An arginine, set just before a strand of isoleucines, marks one edge of this site on an ATP-binding cassette domain-containing protein from Enterobacteriaceae. The starting design is a 65-residue minibinder that lays a β-sheet across these hydrophobic side chains.

Target: GELTIGDRAFARLSPALAHQLGIYLVPQEPMLFPNLSVRENILFRLPKGADTAARLQEKLQQLNCQINLDASASTLEVADQQMVEILRGLMREARILILDEPTASLTPGETERLFSQIRALQALDVGIVFISHKLPEIRQLASHISVMRDGAVVLSGETATYRDEQLISAMTP

Starting binder: SDDLRPGFDVSEKDGAAVMRFSNGERVIISFRRDGNRLYIVFRFIDPDGNETIAEVEIFRFPKRQ

In silico complex, binder last:
């Protein structure tokens, strides 16, 4: 049966259905197959098309990504592992990427590169949900901020309308 | 305690984030908690006003223990 309320339909969605709508989650710890190559991880279970190789090269160029597609995923640093997860979504026509604490294990240089790649994704009309506890990173990337405490949103709005003191206070009880 | 409160609905009046895509589609982003699970709620609105709702679990809080 369907779940419908009023003139709008609600559906409880599995992760597979979210993927059909173009929503992809990049978890804090990337979930790659360590014994497979980078290419194999990106393309795993992707329906094969004649233009798959060309599309992958296009996405790499658009993100200025210089990852070795033939390398084993087990040899990648965390930043590149995250990029593999992002590329998985892009090859599947992601419209929204959710990045869960993506800089938690990155050096400052790796963080700066990730930010550049996030901006490139936004230029490709990909929506970004950036989950972080690091306010300076949120300030650099997000036009809209939602602050959560104990699982509830306590503050939400355009990032520019809030001072740091307001955001810090909302984030700490 | 406080972590066991039921989820709540966040409306546009509460400053919900809106993503706008080049094809004219909008996506309204809100949050919903159900027990110890947190979901992002995506409300897709096409240029004709048709809506589709997707929810993605992003977090499980440790049990209040």
């Amino acid at each position: 049966g369907e779940l419908t309320i009023g003139d709008r339909a609600f559906a409880r969605l599995s992760p597979a259905l979210a993927h059909q709508l173009g929503i992809y989650l990049v978890p804090q710890e990337p979930m790659l197959f360590p014994n497979l190559s980078v290419r194999e991880n990106i393309l795993f279970r992707l329906p094969k098309g004649a233009d798959t190789a060309a599309r992958l090269q296009e996405k790499l160029q658009q993100l200025n990504c210089q990852i070795n597609l033939d390398a084993s995923a087990s040899t990648l640093e965390v930043a590149d592992q995250q990029m593999v997860e992002i590329l998985r979504g892009l090859m599947r026509e992601a419209r929204i990427l959710i990045l869960d604490e993506p800089t938690a294990s990155l050096t400052p240089g790796e963080t700066e590169r990730l930010f550049s790649q996030i901006r490139a994704l936004q230029a490709l009309d990909v929506g970004i949900v950036f989950i972080s506890h690091k306010l300076p990173e949120i300030r650099q990337l997000a036009s809209h901020i939602s602050v959560m405490r104990d699982g509830a949103v306590v503050l939400s709005g355009e990032t520019a309308t809030y001072r740091d003191e307001q955001l810090i206070s909302a984030m700490t009880p | 305690s406080d972590d066991l409160r039921p989820g709540f609905d966040v409306s546009e009046k509460d400053g919900a984030a809106v993503m706008r895509f080049s094809n004219g589609e909008r996506v309204i982003i809100s949050f919903r908690r159900d027990g110890n699970r947190l979901y992002i709620v995506f409300r897709f609105i096409d240029p004709d006003g048709n809506e589709t709702i997707a929810e993605v679990e992003i977090f499980r809080f440790p049990k209040r223990q």

All structures and effects here come from a prediction model rather than measurement, and real binding may differ. Mutations are in the binder, and the residues they contact belong to the target. The baseline is the best design so far.

The first mutant changes glutamate 25 to aspartate, valine 27 to methionine and glutamate 57 to tyrosine. Glu25 forms a salt bridge with target Arg95, Val27 rests on Ile96 and Glu57 grazes Leu25. The modelled interface binds far worse. No reliable pose emerges, so it is only a guess that the shorter acid misses Arg95 or the methionine crowds Ile96.

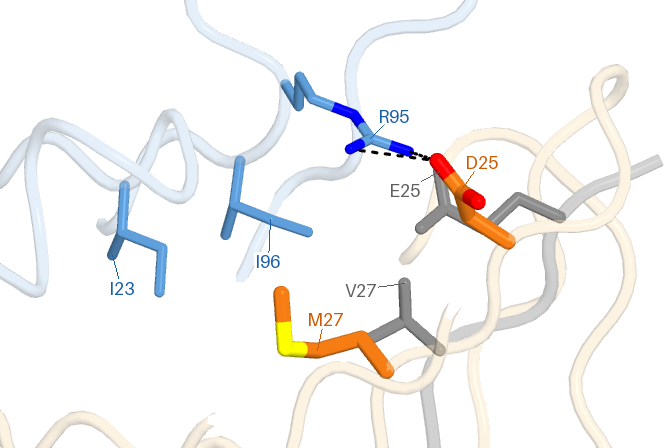
Valine 27 to methionine and glutamate 25 to aspartate near Ile23, Arg95 and Ile96, with old side chains gray, new ones orange and target residues blue. Dashes in these pictures mark polar contacts in a single prediction; a bond that most other predictions lack is treated as absent in the text.

Next come aspartate 3 to phenylalanine, aspartate 9 to alanine, serine 22 to arginine and glutamate 25 to threonine. Asp3 lies against the like-charged Asp150, Asp9 has no stable partner, Ser22 hydrogen-bonds to Asp125 and Glu25 pairs with Arg95. In silico, affinity improves, and this becomes the baseline. The binder shifts, Arg22 adds a hydrogen bond to the Ala123 backbone, and Thr25 hydrogen-bonds to Arg95. Phe3 finds no lasting contact, but repulsion from Asp150 is relieved, as is that between binder Arg32 and target Arg12, which plausibly helps.

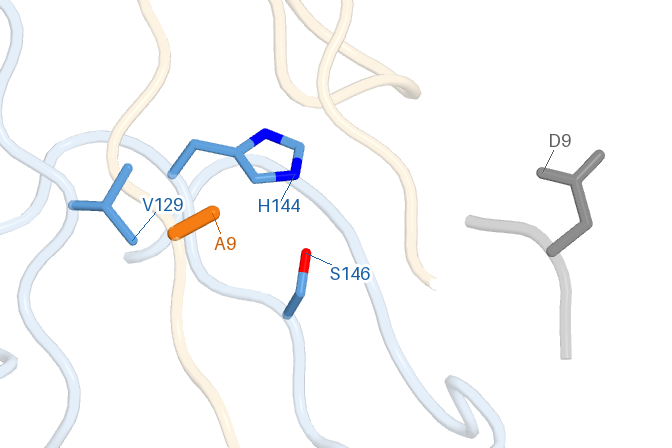
Aspartate 9 to alanine near target Val129, His144 and Ser146, with the old binder overlaid on the new pose.

Another mutant combines alanine 9 to arginine, alanine 17 to methionine, glutamate 55 to arginine and phenylalanine 61 to leucine. Ala9 skims the strands around His144, Ala17 touches His144, Glu55 is free and Phe61 covers Gly151. It behaves in the model as a badly compromised binder. Arg55 sits near Arg12, Leu61 hardly reaches Gly151, and binder Arg33 loses its hydrogen bond to Asp150. Repulsion and looser packing may both contribute.

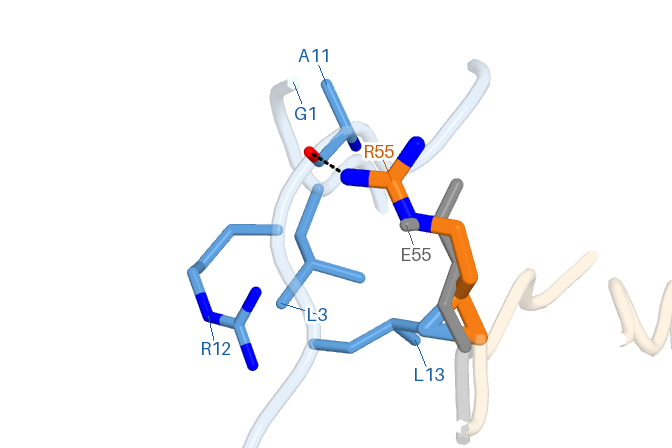
Glutamate 55 to arginine near target Ala11, Arg12 and Leu13.

Phenylalanine 21 to aspartate, isoleucine 40 to valine and phenylalanine 44 to aspartate are tried together. Phe21 lies on Arg95, Ile96, Asp125 and Gly127, Ile40 on Ile98, and Phe44 on Leu21, Ile23 and Ile96. Judged against the baseline, predicted binding is greatly diminished. The model cannot place the binder with confidence, probably because two charges replace rings that cover a largely nonpolar surface.

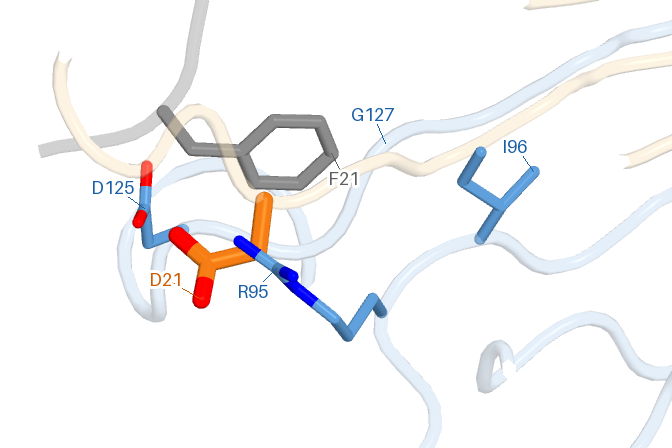
Phenylalanine 21 to aspartate beside target Arg95, Ile96, Asp125 and Gly127.

The following mutant takes phenylalanine 8 to serine, phenylalanine 44 to glutamine, valine 56 to isoleucine and glutamate 57 to methionine. Phe8 brushes the strands around Ile131 and Ser146, Phe44 covers its hydrophobic patch, Val56 meets Ile98 and Glu57 meets Phe10. The computed outcome for target engagement is a loss. Gln44 hydrogen-bonds to Arg95 and Ile56 also reaches Ala18, but these gains seem not to repay the packing given up by Phe44.

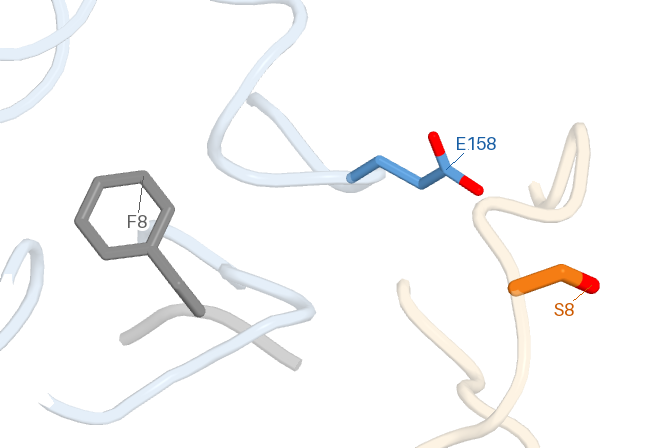
Phenylalanine 8 to serine with target Glu158, the old binder overlaid on the new pose.

Then come serine 1 to aspartate, aspartate 2 to glutamine, leucine 4 to methionine and asparagine 23 to aspartate. Ser1 and Asp2 have no regular partners, Leu4 leans on Asp150 and Asn23 hydrogen-bonds to Arg95. The predicted interface is likely better than the baseline's, and all four are carried forward. In a shifted pose, Asp1, Gln2 and Met4 pair backbone to backbone with Met148, Ser132 and Phe130 respectively. Met4 also nestles against Leu141 and Ala142, while Asp23 forms a salt bridge with Arg95. Either the strand pairing or the charge pair could explain the gain.

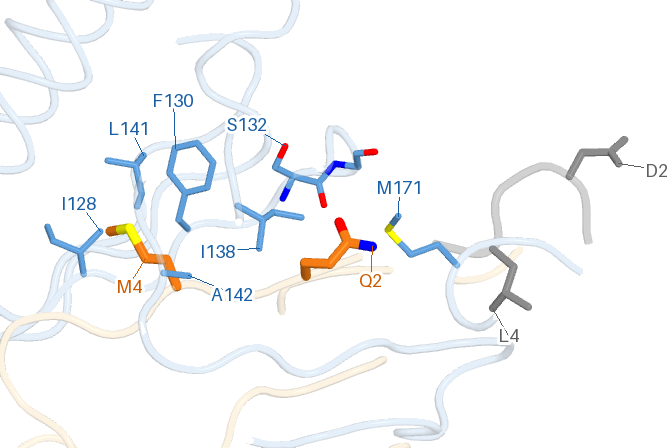
Leucine 4 to methionine and aspartate 2 to glutamine among target Phe130, Ser132, Ile138, Leu141 and Met171, with the old binder overlaid.

On this baseline, a mutant changes arginine 5 to valine, glycine 7 to phenylalanine and glutamate 55 to aspartate. Arg5 hydrogen-bonds to Ser143 and His144, Gly7 just reaches Ser143 and Glu55 is unengaged. The modelled interface binds about the same, so the baseline stays. Val5 and Phe7 make only glancing contacts, while Asp55 gains a salt bridge with Arg12 that may offset the lost hydrogen bonds.

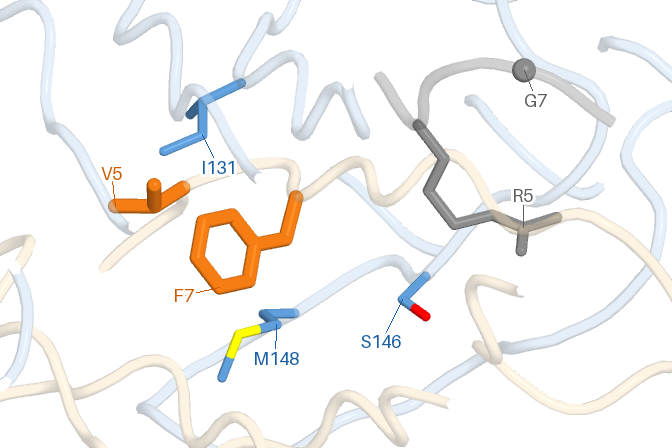
Arginine 5 to valine and glycine 7 to phenylalanine near target Ile131, Ser146 and Met148, with the old binder overlaid.

The next set is alanine 9 to aspartate, arginine 22 to threonine, threonine 25 to asparagine and isoleucine 53 to arginine. Arg22 binds Ala123 and Asp125, while Ala9, Thr25 and Ile53 lightly touch target Ser143, Arg95 and Ala9 respectively. In silico, affinity declines steeply. Thr22 holds Asp125 but not Ala123, and binder Phe21 slips off Ile96. These modest changes do not fully explain so large a drop.

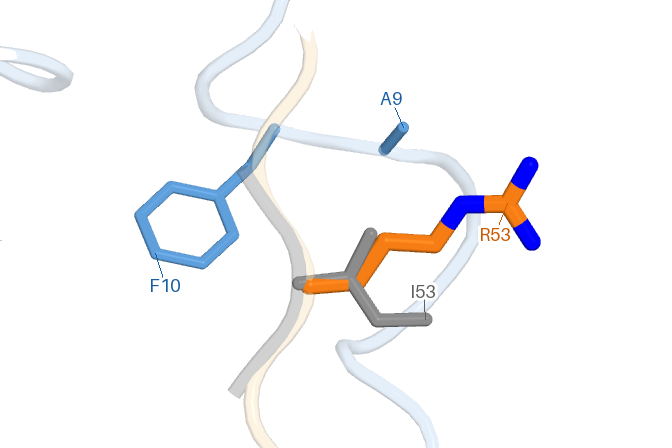
Isoleucine 53 to arginine beside target Ala9 and Phe10.

Glutamine 2 to asparagine, phenylalanine 3 to tyrosine and proline 6 to alanine all fall in the binder's first strand. Gln2 bonds to Ser132 and His133, Phe3 sits on Ile131 and Met148, and Pro6 on Gln122, Gly127 and Ile128. The mutant behaves in the model as roughly the baseline's equal and is not kept. The pose moves and most of those contacts vanish, suggesting that this strand has no firmly settled position.

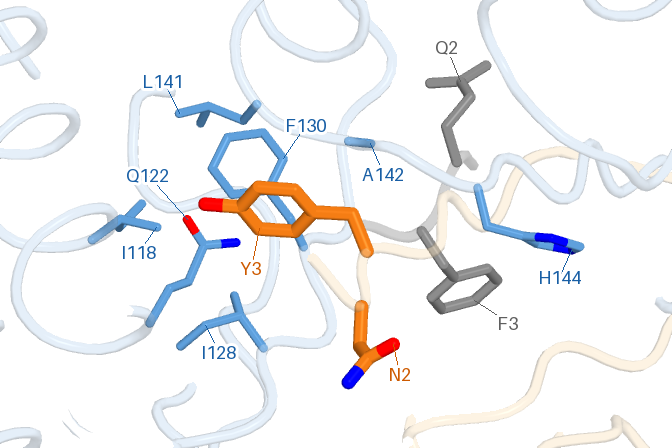
Glutamine 2 to asparagine and phenylalanine 3 to tyrosine near target Ile128, Phe130 and Leu141, with the old binder overlaid.

Another mutant carries glycine 7 to serine, aspartate 23 to glutamate and phenylalanine 42 to tyrosine. Gly7 grazes Ser143, Asp23 pairs with Arg95, and Phe42 sits among Ile23, Ile96, Ile98 and Val129. Against the baseline, these confer much weaker predicted binding. There is no trustworthy pose to inspect, but a hydroxyl buried among four nonpolar side chains is a reasonable suspect.

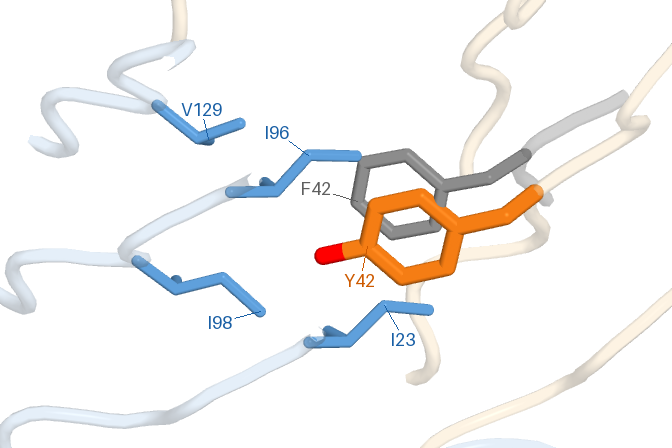
Phenylalanine 42 to tyrosine among target Ile23, Ile96, Ile98 and Val129.

Phenylalanine 3 to histidine comes with arginine 20 to lysine and phenylalanine 31 to methionine. Phe3 contacts Ile131 and Met148, Arg20 skims Asp125, and Phe31 spans Ser146, Met148 and Val153. The expected result for engagement is a loss. His3 hydrogen-bonds to Asp150 instead, and Met31 no longer reaches Ser146. Thinner cover around Met148 may be the cost.

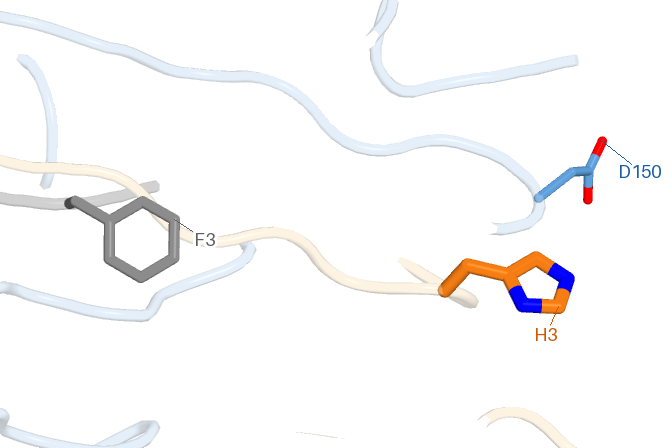
Phenylalanine 3 to histidine with target Asp150, the old binder overlaid on the new pose.

Arginine 5 to valine returns, now with proline 6 to glycine and threonine 52 to glutamine. Arg5 binds Ser143 and His144, Pro6 lies on Gln122, Gly127 and Ile128, and Thr52 on Leu21. The computed interface is likely stronger, making this the new baseline. The first strand changes register, with backbone bonds from Asp1 to Asp150, Phe3 to Met148, Val5 to Ser146 and Gly6 to Phe130, while Gln52 stays on Leu21. Proline has no amide hydrogen to donate, so its removal may permit this pairing. Yet the earlier Ala6 and Val5 mutants brought no gain, so the cause may be specific to glycine or to the combination.

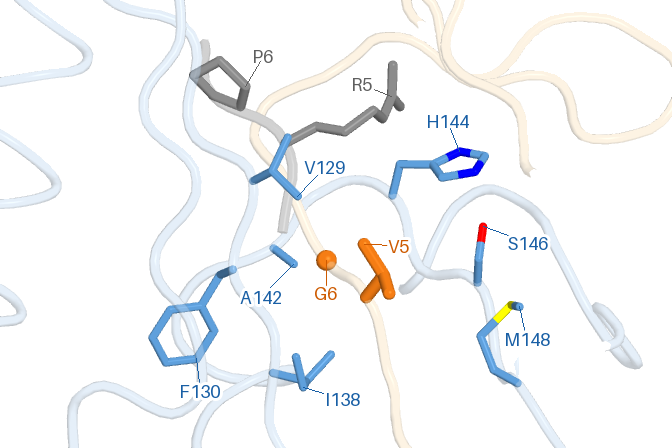
Arginine 5 to valine and proline 6 to glycine near target Phe130, His144 and Ser146, with the old binder overlaid.

From there, a mutant changes alanine 17 to leucine, phenylalanine 21 to methionine and leucine 38 to phenylalanine. Ala17 touches His144, Phe21 spans Arg95, Ile96, Asp125 and Gly127, and Leu38 meets Met148 and Gly151. The interface is predicted to bind far worse. Met21 retains only Arg95, Phe38 only Met148, and binder Ser11 loses His144 and Glu158. Hydrophobicity alone seems insufficient without the right shape.

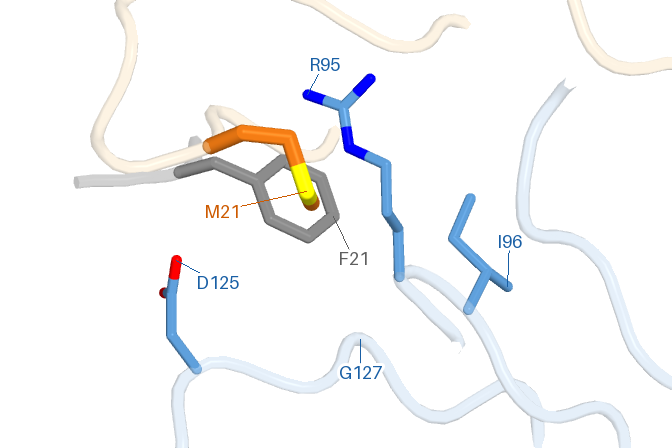
Phenylalanine 21 to methionine beside target Arg95, Ile96, Asp125 and Gly127.

Phenylalanine 21 to histidine is tested with aspartate 23 to asparagine and arginine 37 to alanine. Phe21 and Asp23 both engage Arg95, whereas Arg37 has no consistent partner. In silico, affinity falls sharply. No dependable pose results, perhaps because a more polar ring and a lost charge weaken the same edge together.

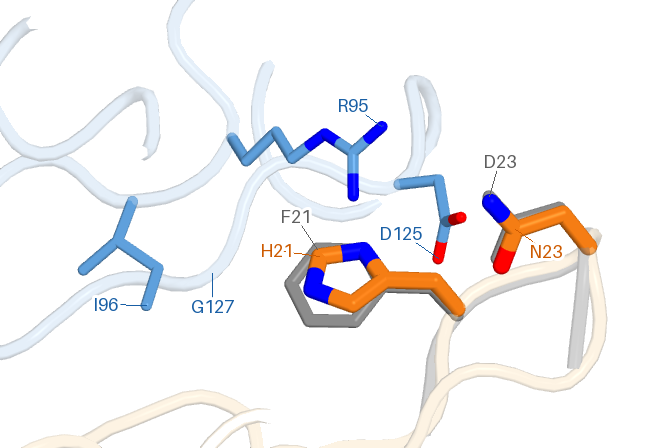
Phenylalanine 21 to histidine and aspartate 23 to asparagine near target Arg95, Ile96 and Asp125.

Next are glutamine 2 to arginine, phenylalanine 3 to isoleucine, alanine 54 to leucine and glutamate 55 to asparagine. Gln2 contacts Arg149 and Met171, Phe3 covers Ile131 and Met148, Ala54 brushes Leu21 and Ile23, and Glu55 brushes Leu13. The mutant behaves as a weaker binder in the model. Arg2 adds Pro173 and Leu54 packs more widely, but Ile3 keeps only its backbone bond to Met148. Losing the ring's packing may outweigh the additions.

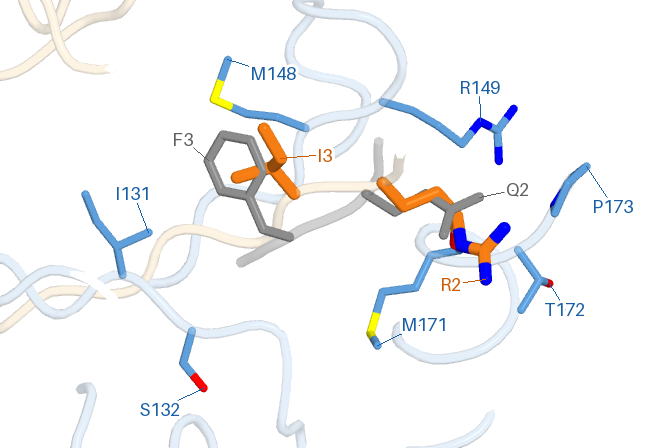
Phenylalanine 3 to isoleucine and glutamine 2 to arginine near target Ile131, Met148, Arg149 and Met171.

Glycine 7 to phenylalanine and glutamate 55 to aspartate reappear with phenylalanine 8 to leucine. Gly7 pairs with the Ser143 and His144 backbone, Phe8 fits against Ile118, Gln122, Ile128 and Leu141, and Glu55 skims Leu13. Judged against the baseline, predicted binding is essentially unchanged. Phe7 keeps the backbone bonds and adds packing on Val129 and His144, while Leu8 loses Ile118 and binder Gly15 loses its hydrogen bonds. Gains and losses apparently cancel.

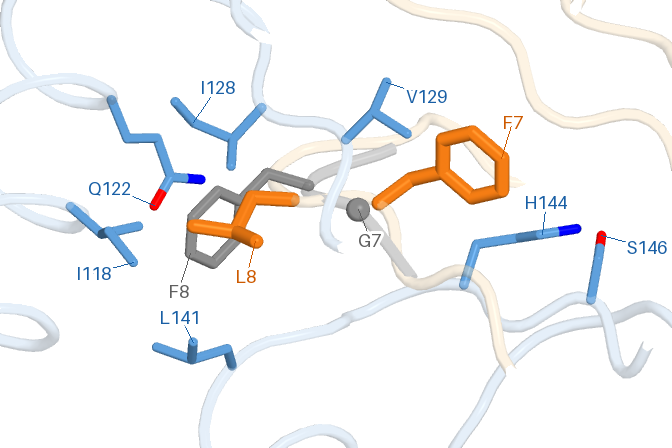
Phenylalanine 8 to leucine and glycine 7 to phenylalanine near target Ile118, Ile128, Val129 and His144.

The best design is therefore the baseline that introduced Val5, Gly6 and Gln52, on top of the two earlier accepted sets. It has a confidently modelled interface and is predicted to bind far better than the start.

Final binder: DQFMVGGFAVSEKDGAAVMRFRDGTRVIISFRRDGNRLYIVFRFIDPDGNEQIAEVEIFRFPKRQ

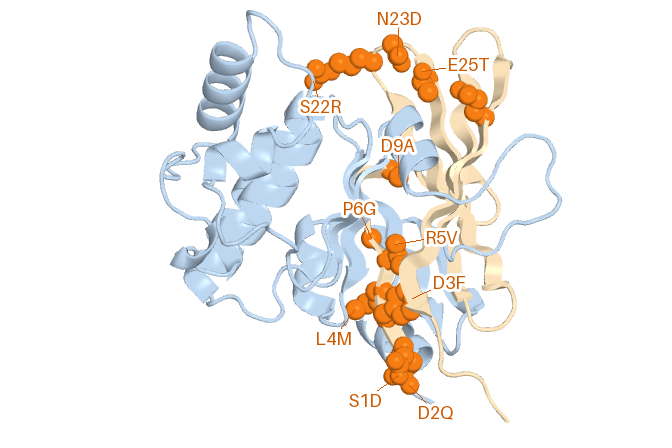
The final complex, with the target pale blue, the binder pale orange and side chains that differ from the start as orange spheres.

The predictions favor a binder whose first strand pairs with the target backbone at Ile128 to Ser132 and Ser143 to Asp150, although no mutation here was tested alone. In the final pose, that strand carries a ring at position 3 against Ile131 and Met148, methionine at 4 against Leu135, Ile138 and Met171, glycine at 6, and a large hydrophobic residue at 8 against Ile128 and Leu141. The sheet is best served by phenylalanines at 21, 42 and 44 over the patch around target Ile23, Ile96 and Ile98, and another at 31 over Met148. At the rim, the model favors arginine at 22 near Ala123 and Asp125, and aspartate at 23 facing Arg95. Polar replacements for those rings are best avoided, as are methionine at 21, bulk at 17, and like charges beside target Asp150 or Arg12.